A nanobody against an archaeal anthranilate phosphoribosyltransferase

The target was an archaeal protein annotated as anthranilate phosphoribosyltransferase, possibly a single domain of it. All structures and binding effects described here were computed, and none was measured.

Target sequence: MTRAYVMLNCELGAEADVAEKLRGTDGVVDVFETIGAHDMMVVLEADNFEKAREAVTWGIQRLEKVRSTATLIRKD

Starting nanobody: QVQLVESGGGLVQAGGSLRLSCAASGSTFSSLGIGWYRQAPGKQRDFLAVIKSSGTTEYADSVKGRFTISRDNAKNTAYLQMNSLKVEDTAVYYCAAPESPYSDALYWGQGTQVTVSS

Folding the sequences together gives this model.
């Protein structure tokens, strides 16, 4: 299992809608708002590194009103 | 790095079909997948379909059943077969792929125009 931490920014006022969609996304284990340079943190788990990248790119980044992401993948 | 060139756009009557191609160049035919998007004038760019490295495909509801994404690794090319085209499918169609496995950045093609007339 591979764990990834995705910091994201979304359009102003879209945080609740984006969070709801994120919590319904396969592999997402936690979603919470943050104070600082990013609006939200998403924690996801996937079978491997490649699956984690796919989940970020095609599961998270494609979502409407997500402006940007910055992803860290846990190194084992 | 990956470079992407779309082709196959054009003018087609409603109910017709087109096949778009996305020729990829670089060290890999994007091991993380290739996606198709479109952008109509005055609208944001919309997700249409993705084919992941596993061969798994996903589609936006608006095109499910009408569009089929596929890939040919030998030619470094992904395809979007578009059937039963509607006037509302008129847009510039883009393919996209990750720039690298270590970055969130996407590389985008220049786009190909699809115009569907009644």

Residues are numbered sequentially along each chain, without an antibody numbering scheme. The starting nanobody lay against a target helix. Its CDR1 and CDR2 loops met Glu50, Arg53, Glu54 and Trp58 there, and reached Arg62 in an adjoining loop. CDR3 touched the helix at Phe49, Arg53, Trp58 and Gln61, and hydrogen-bonded to a strand running from Thr69 to Thr71.

Round 1. E58D and S103T were evaluated together, giving a predicted tighter binder than the start. The shorter Asp58 in CDR2 kept the salt bridge to target Arg62, and Thr103 in CDR3 kept a backbone hydrogen bond to target Arg53. The gain may have been indirect, since binder Lys52 traded packing on target Trp58 for a salt bridge to target Glu54. This became the working design.

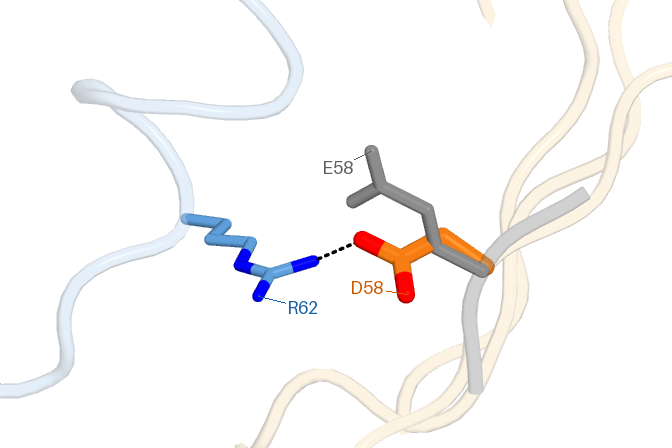
E58D beside target Arg62, with the old side chain gray, the new one orange and target residues blue. Each close-up shows one of several predicted models, with close polar atoms joined by dashes; the description keeps to bonds found in a majority of the models.

Round 2. With K52Y and S53I in CDR2, the nanobody was expected to come out ahead of the working design. Tyr52 gave up lysine's salt bridge but packed against both Glu54 and Trp58 of the target. Ile53, replacing a serine with no steady contact, packed on target Glu50 and Glu54 and bonded to the latter through its backbone. Covering the helix with larger nonpolar surfaces plausibly helped, and both mutations were kept.

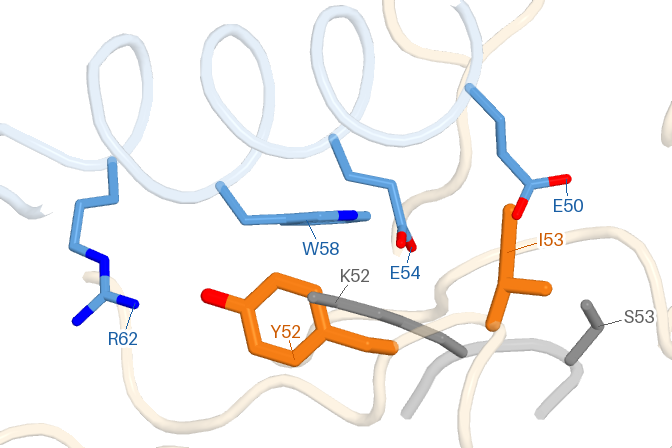
K52Y and S53I with target Glu50, Glu54, Trp58 and Arg62.

Round 3. When I34V and Y52W were introduced, predicted binding declined sharply. Position 34 in CDR1 only grazed target Trp58 either way. Trp52 retained tyrosine's partners, but neighbouring Ile53 lost its hold on the helix, perhaps displaced by the larger ring. The pair was dropped.

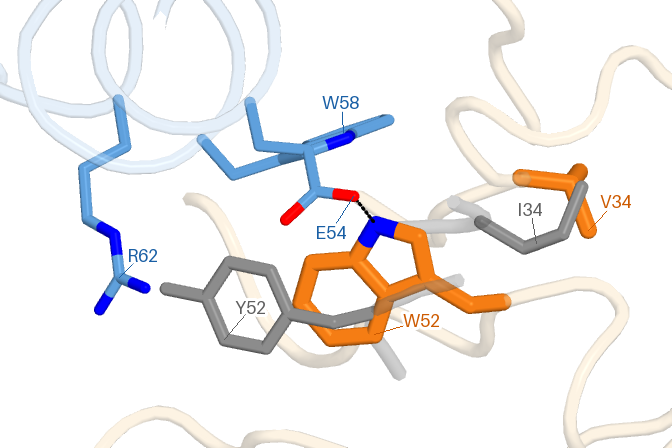
Y52W and I34V with target Glu54, Trp58 and Arg62.

Round 4. The consequence of D58E and D104E was a steep fall in predicted binding, and neither was retained. No reliable pose emerged. Asp104 in CDR3 had formed a salt bridge to target Arg53 and hydrogen bonds to Gln61 and the strand. Since the starting design had accommodated Glu58, the likelier cause was an extra methylene at 104 upsetting this network.

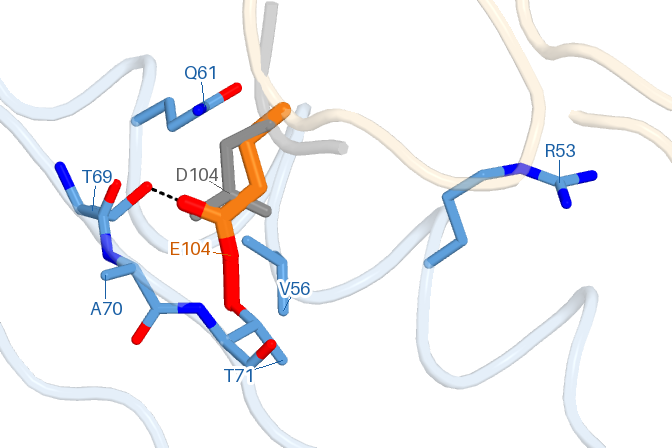
D104E with target Arg53, Val56, Gln61, Thr69, Ala70 and Thr71.

Round 5. G35A and T103D, evaluated next, gave a far looser predicted binder and were discarded. Ala35 in CDR1 pressed on target Trp58, which glycine had scarcely reached, while Asp103 kept the backbone bond to target Arg53 without forming a salt bridge. Binder Ile53 lost its packing, possibly because the added methyl group shifted the fit.

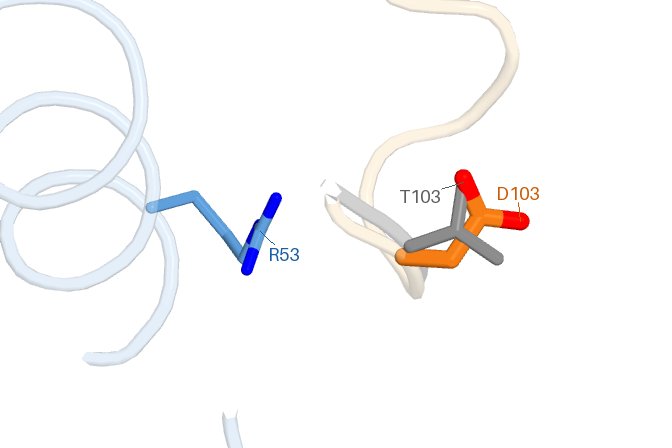
T103D beside target Arg53.

Round 6. Tested with A96Y and T103D, the nanobody was expected to fall far behind the working design. Tyr96 in CDR3 made contact with target Trp58, which alanine had only brushed, and Asp103 again bonded through its backbone alone. Binder Ile53 lost all its contacts. Either crowding near the tryptophan or the recurring aspartate could have been responsible, and both mutations were set aside.

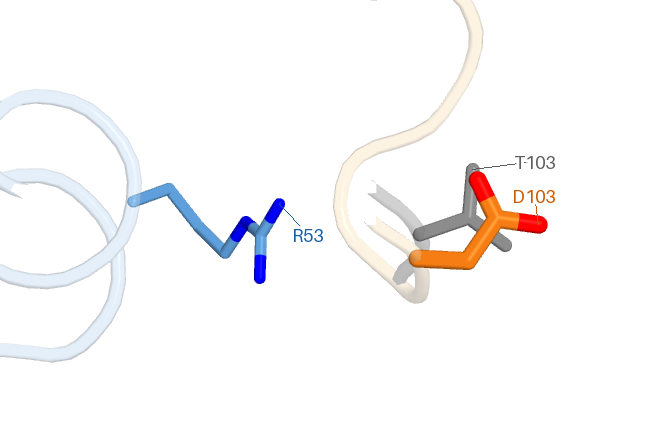
T103D with target Arg53.

Round 7. When S54D and A105E were introduced, predicted binding improved. In CDR2, Asp54 formed a salt bridge with target Lys51, where serine had lacked a steady partner. Position 105 in CDR3 made no lasting contact before or after. The new charge pair was the likelier explanation, and both mutations joined the working design.

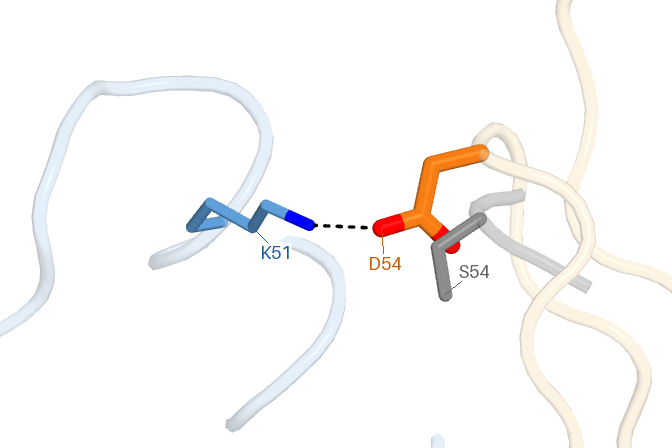
S54D beside target Lys51.

Round 8. For L32V and P101I, the computed consequence was stronger binding. Position 32 in CDR1 had no steady contact with either side chain. Ile101 in CDR3 preserved proline's backbone bond to target Arg53 and added packing on Phe49 and Arg53, a surface suited to a branched hydrocarbon. Binder Pro98 also settled against target Thr57, and binder Leu106 against Thr57 and Trp58. Both mutations were carried forward.

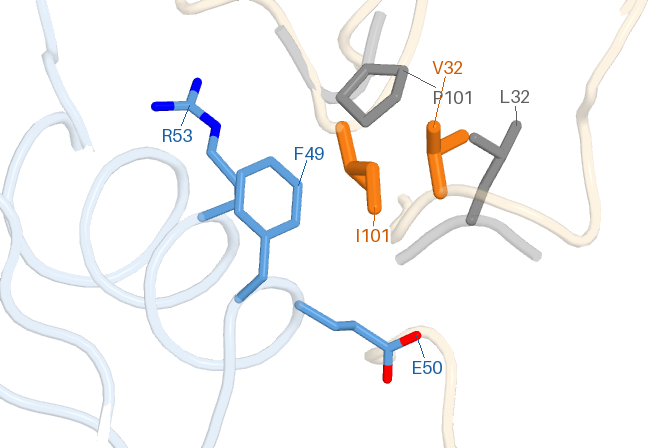
P101I and L32V with target Phe49, Glu50 and Arg53.

Round 9. Evaluation of Y52N and I101A yielded a much looser predicted binder. Asn52 no longer reached target Trp58, Ala101 lost the packing on target Phe49 and Arg53, and binder Ile53 let go of target Glu54. Removing nonpolar surface from two loops probably explained the loss. Neither mutation was kept.

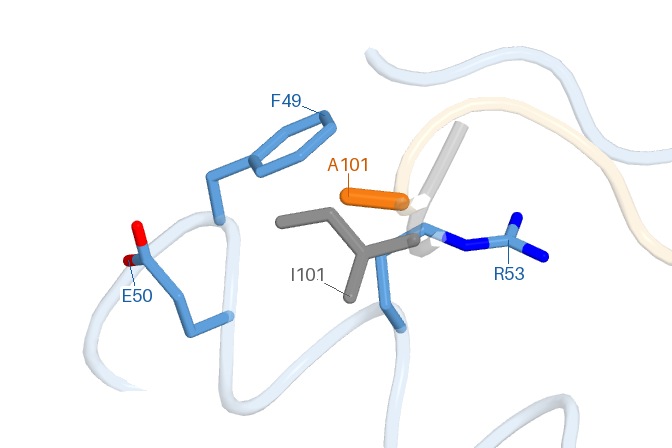
I101A with target Phe49, Glu50 and Arg53.

Round 10. A variant carrying Y102F and T103S in CDR3 was expected to trail the working design and was not adopted. Phe102 still rested on target Phe49, and Ser103 kept the backbone bond to target Arg53. A hydroxyl and a methyl group had gone, but the contacts did not explain the decline.

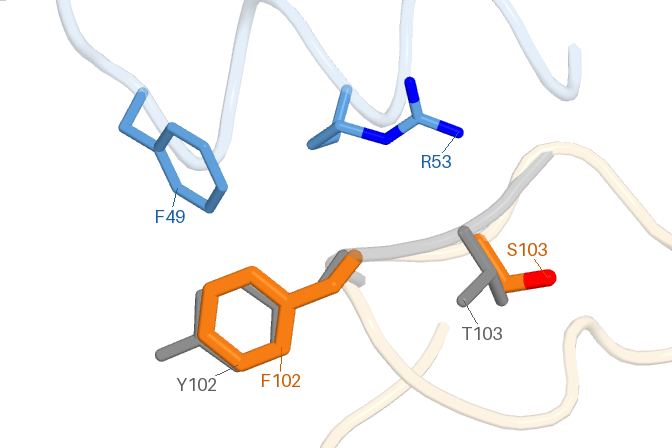
Y102F and T103S with target Phe49 and Arg53.

Round 11. When I34K and G35M entered CDR1, predicted binding dropped steeply, and they were discarded. Lys34, like isoleucine, hardly met target Trp58, whereas Met35 packed against it. Methionine may have filled space the tryptophan needed, and lysine may have unsettled a position that usually faces the nanobody's core.

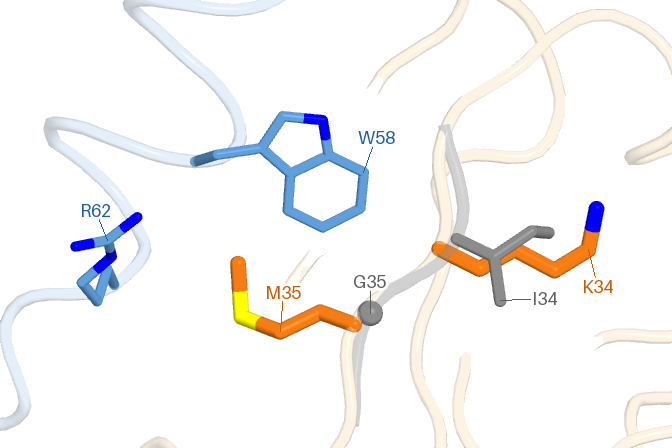
G35M and I34K with target Trp58 and Arg62.

Round 12. Y52F and L106Y resulted in much weaker computed binding and were rejected. Phe52 still packed on target Glu54 and Trp58, and Tyr106 in CDR3 on target Thr57 and Trp58. Binder Asp104 lost its packing on target Ala70, but the largely unchanged contacts did not account for so large a fall.

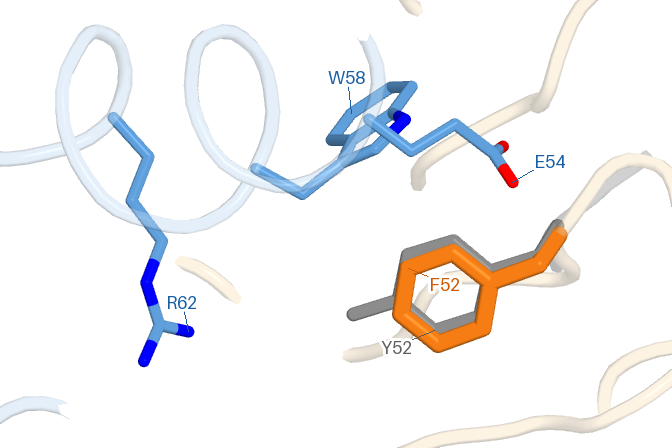
Y52F with target Glu54, Trp58 and Arg62.

Round 13. D54N and Y102P were evaluated, and the result was predicted to bind far more loosely. Neutral Asn54 lost the salt bridge to target Lys51, and Pro102 left target Phe49. Binder Ile101 and Thr103 both lost their backbone bonds to target Arg53, suggesting that proline had distorted CDR3. The working design stood.

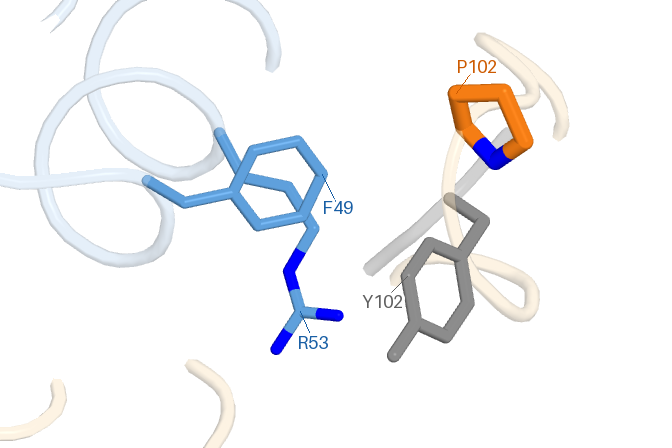
Y102P with target Phe49 and Arg53.

Round 14. With I53P and D54E, the nanobody was expected to finish behind the working design. Pro53, which has no backbone NH, lost isoleucine's hydrogen bond and packing on the helix. The binder's new Glu54 still paired with target Lys51 but came close to the target's own Glu54, a potentially repulsive arrangement. Neither mutation was retained.

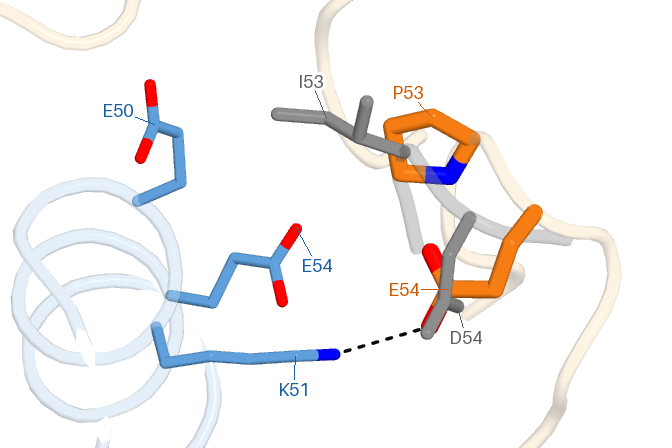
D54E and I53P with target Glu50, Lys51 and Glu54.

Round 15. When I101R and L106I were introduced, predicted binding declined greatly, and both were dropped. Arg101 gained a salt bridge to target Glu50 but stopped packing on target Arg53, whose positive charge it shared. Ile106 kept target Thr57 but exchanged Trp58 for Gln61. The added charge pair apparently could not make up for the lost packing.

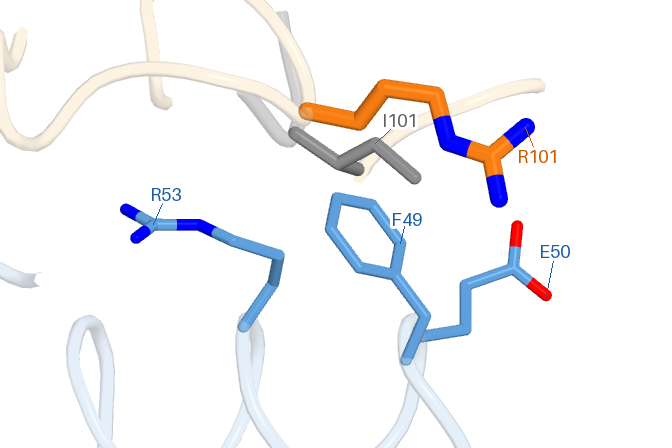
I101R with target Phe49, Glu50 and Arg53.

Round 16. The consequence of G35A and V50I was a large loss of predicted binding. Ala35 and Ile50 in CDR2 both packed on target Trp58, as only the valine had before, while binder Asp58 lost its salt bridge to target Arg62. Extra bulk around the tryptophan may have pushed the surfaces apart. The pair was discarded.

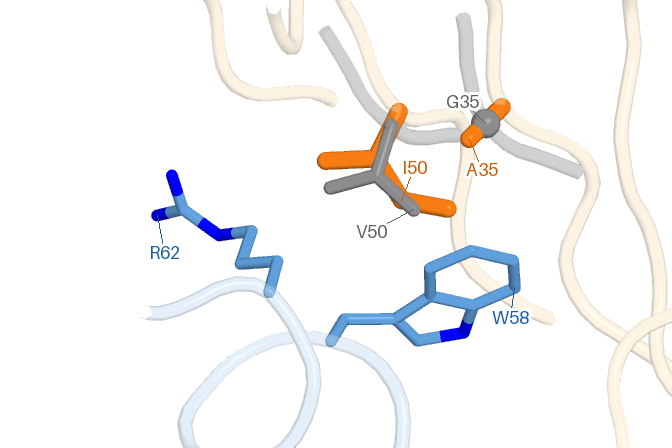
V50I and G35A with target Trp58 and Arg62.

Round 17. Evaluating V50N and D104Y gave a far looser predicted binder in a shifted pose. Polar Asn50 lost valine's contact with target Trp58. Tyr104 leaned on target Arg53 and Thr71 but reproduced none of aspartate's salt bridge or hydrogen bonds, which had probably fixed the orientation. Neither mutation was kept.

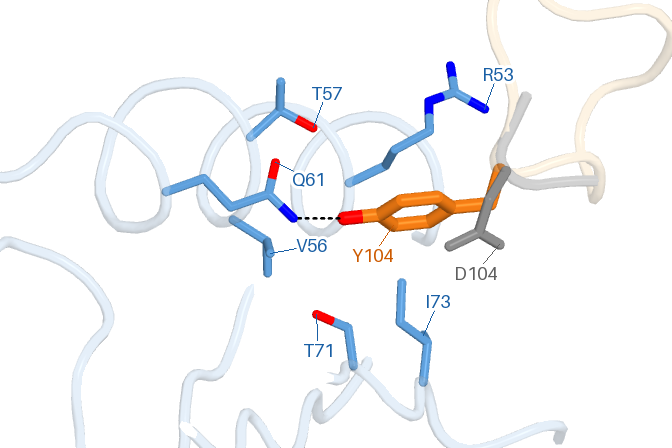
D104Y, with the old binder laid onto the new pose, beside target Arg53, Val56, Thr57, Gln61, Thr71 and Ile73.

The best design was the one reached in round 8, carrying L32V, K52Y, S53I, S54D, E58D, P101I, S103T and A105E. It was predicted to bind far better than the start, with a confidently modelled interface.

Final nanobody: QVQLVESGGGLVQAGGSLRLSCAASGSTFSSVGIGWYRQAPGKQRDFLAVIYIDGTTDYADSVKGRFTISRDNAKNTAYLQMNSLKVEDTAVYYCAAPESIYTDELYWGQGTQVTVSS

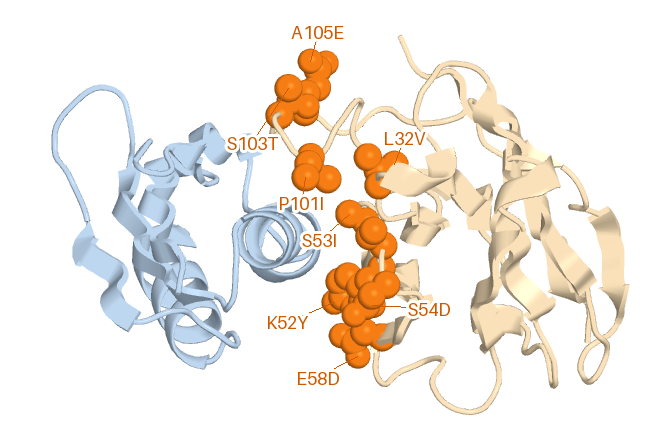
The final complex, with the target pale blue, the binder pale orange and side chains that differ from the start as orange spheres.

Because mutations came in pairs, preferences at single positions remained inferences. The predictions favored three acidic anchors on the binder: Asp104 between target Arg53 and the Thr69 to Thr71 strand, Asp54 at target Lys51, and Asp58 at target Arg62. Between these, they favored close packing along the helix. Binder Tyr52 and Ile53 covered the stretch from target Glu50 to Trp58, Val50 and Leu106 flanked that tryptophan, and Ile101 and Tyr102 covered target Phe49, with the backbones of Ile101 and Thr103 holding target Arg53.

The predictions disfavored variants that added bulk near target Trp58 at binder positions 35, 50, 96 or 106, so Gly35 appeared best left alone. They also went against variants that replaced Tyr52 or Asp104, put proline at 53 or 102, placed aspartate at 103, or exchanged Ile101 for a small or positively charged residue.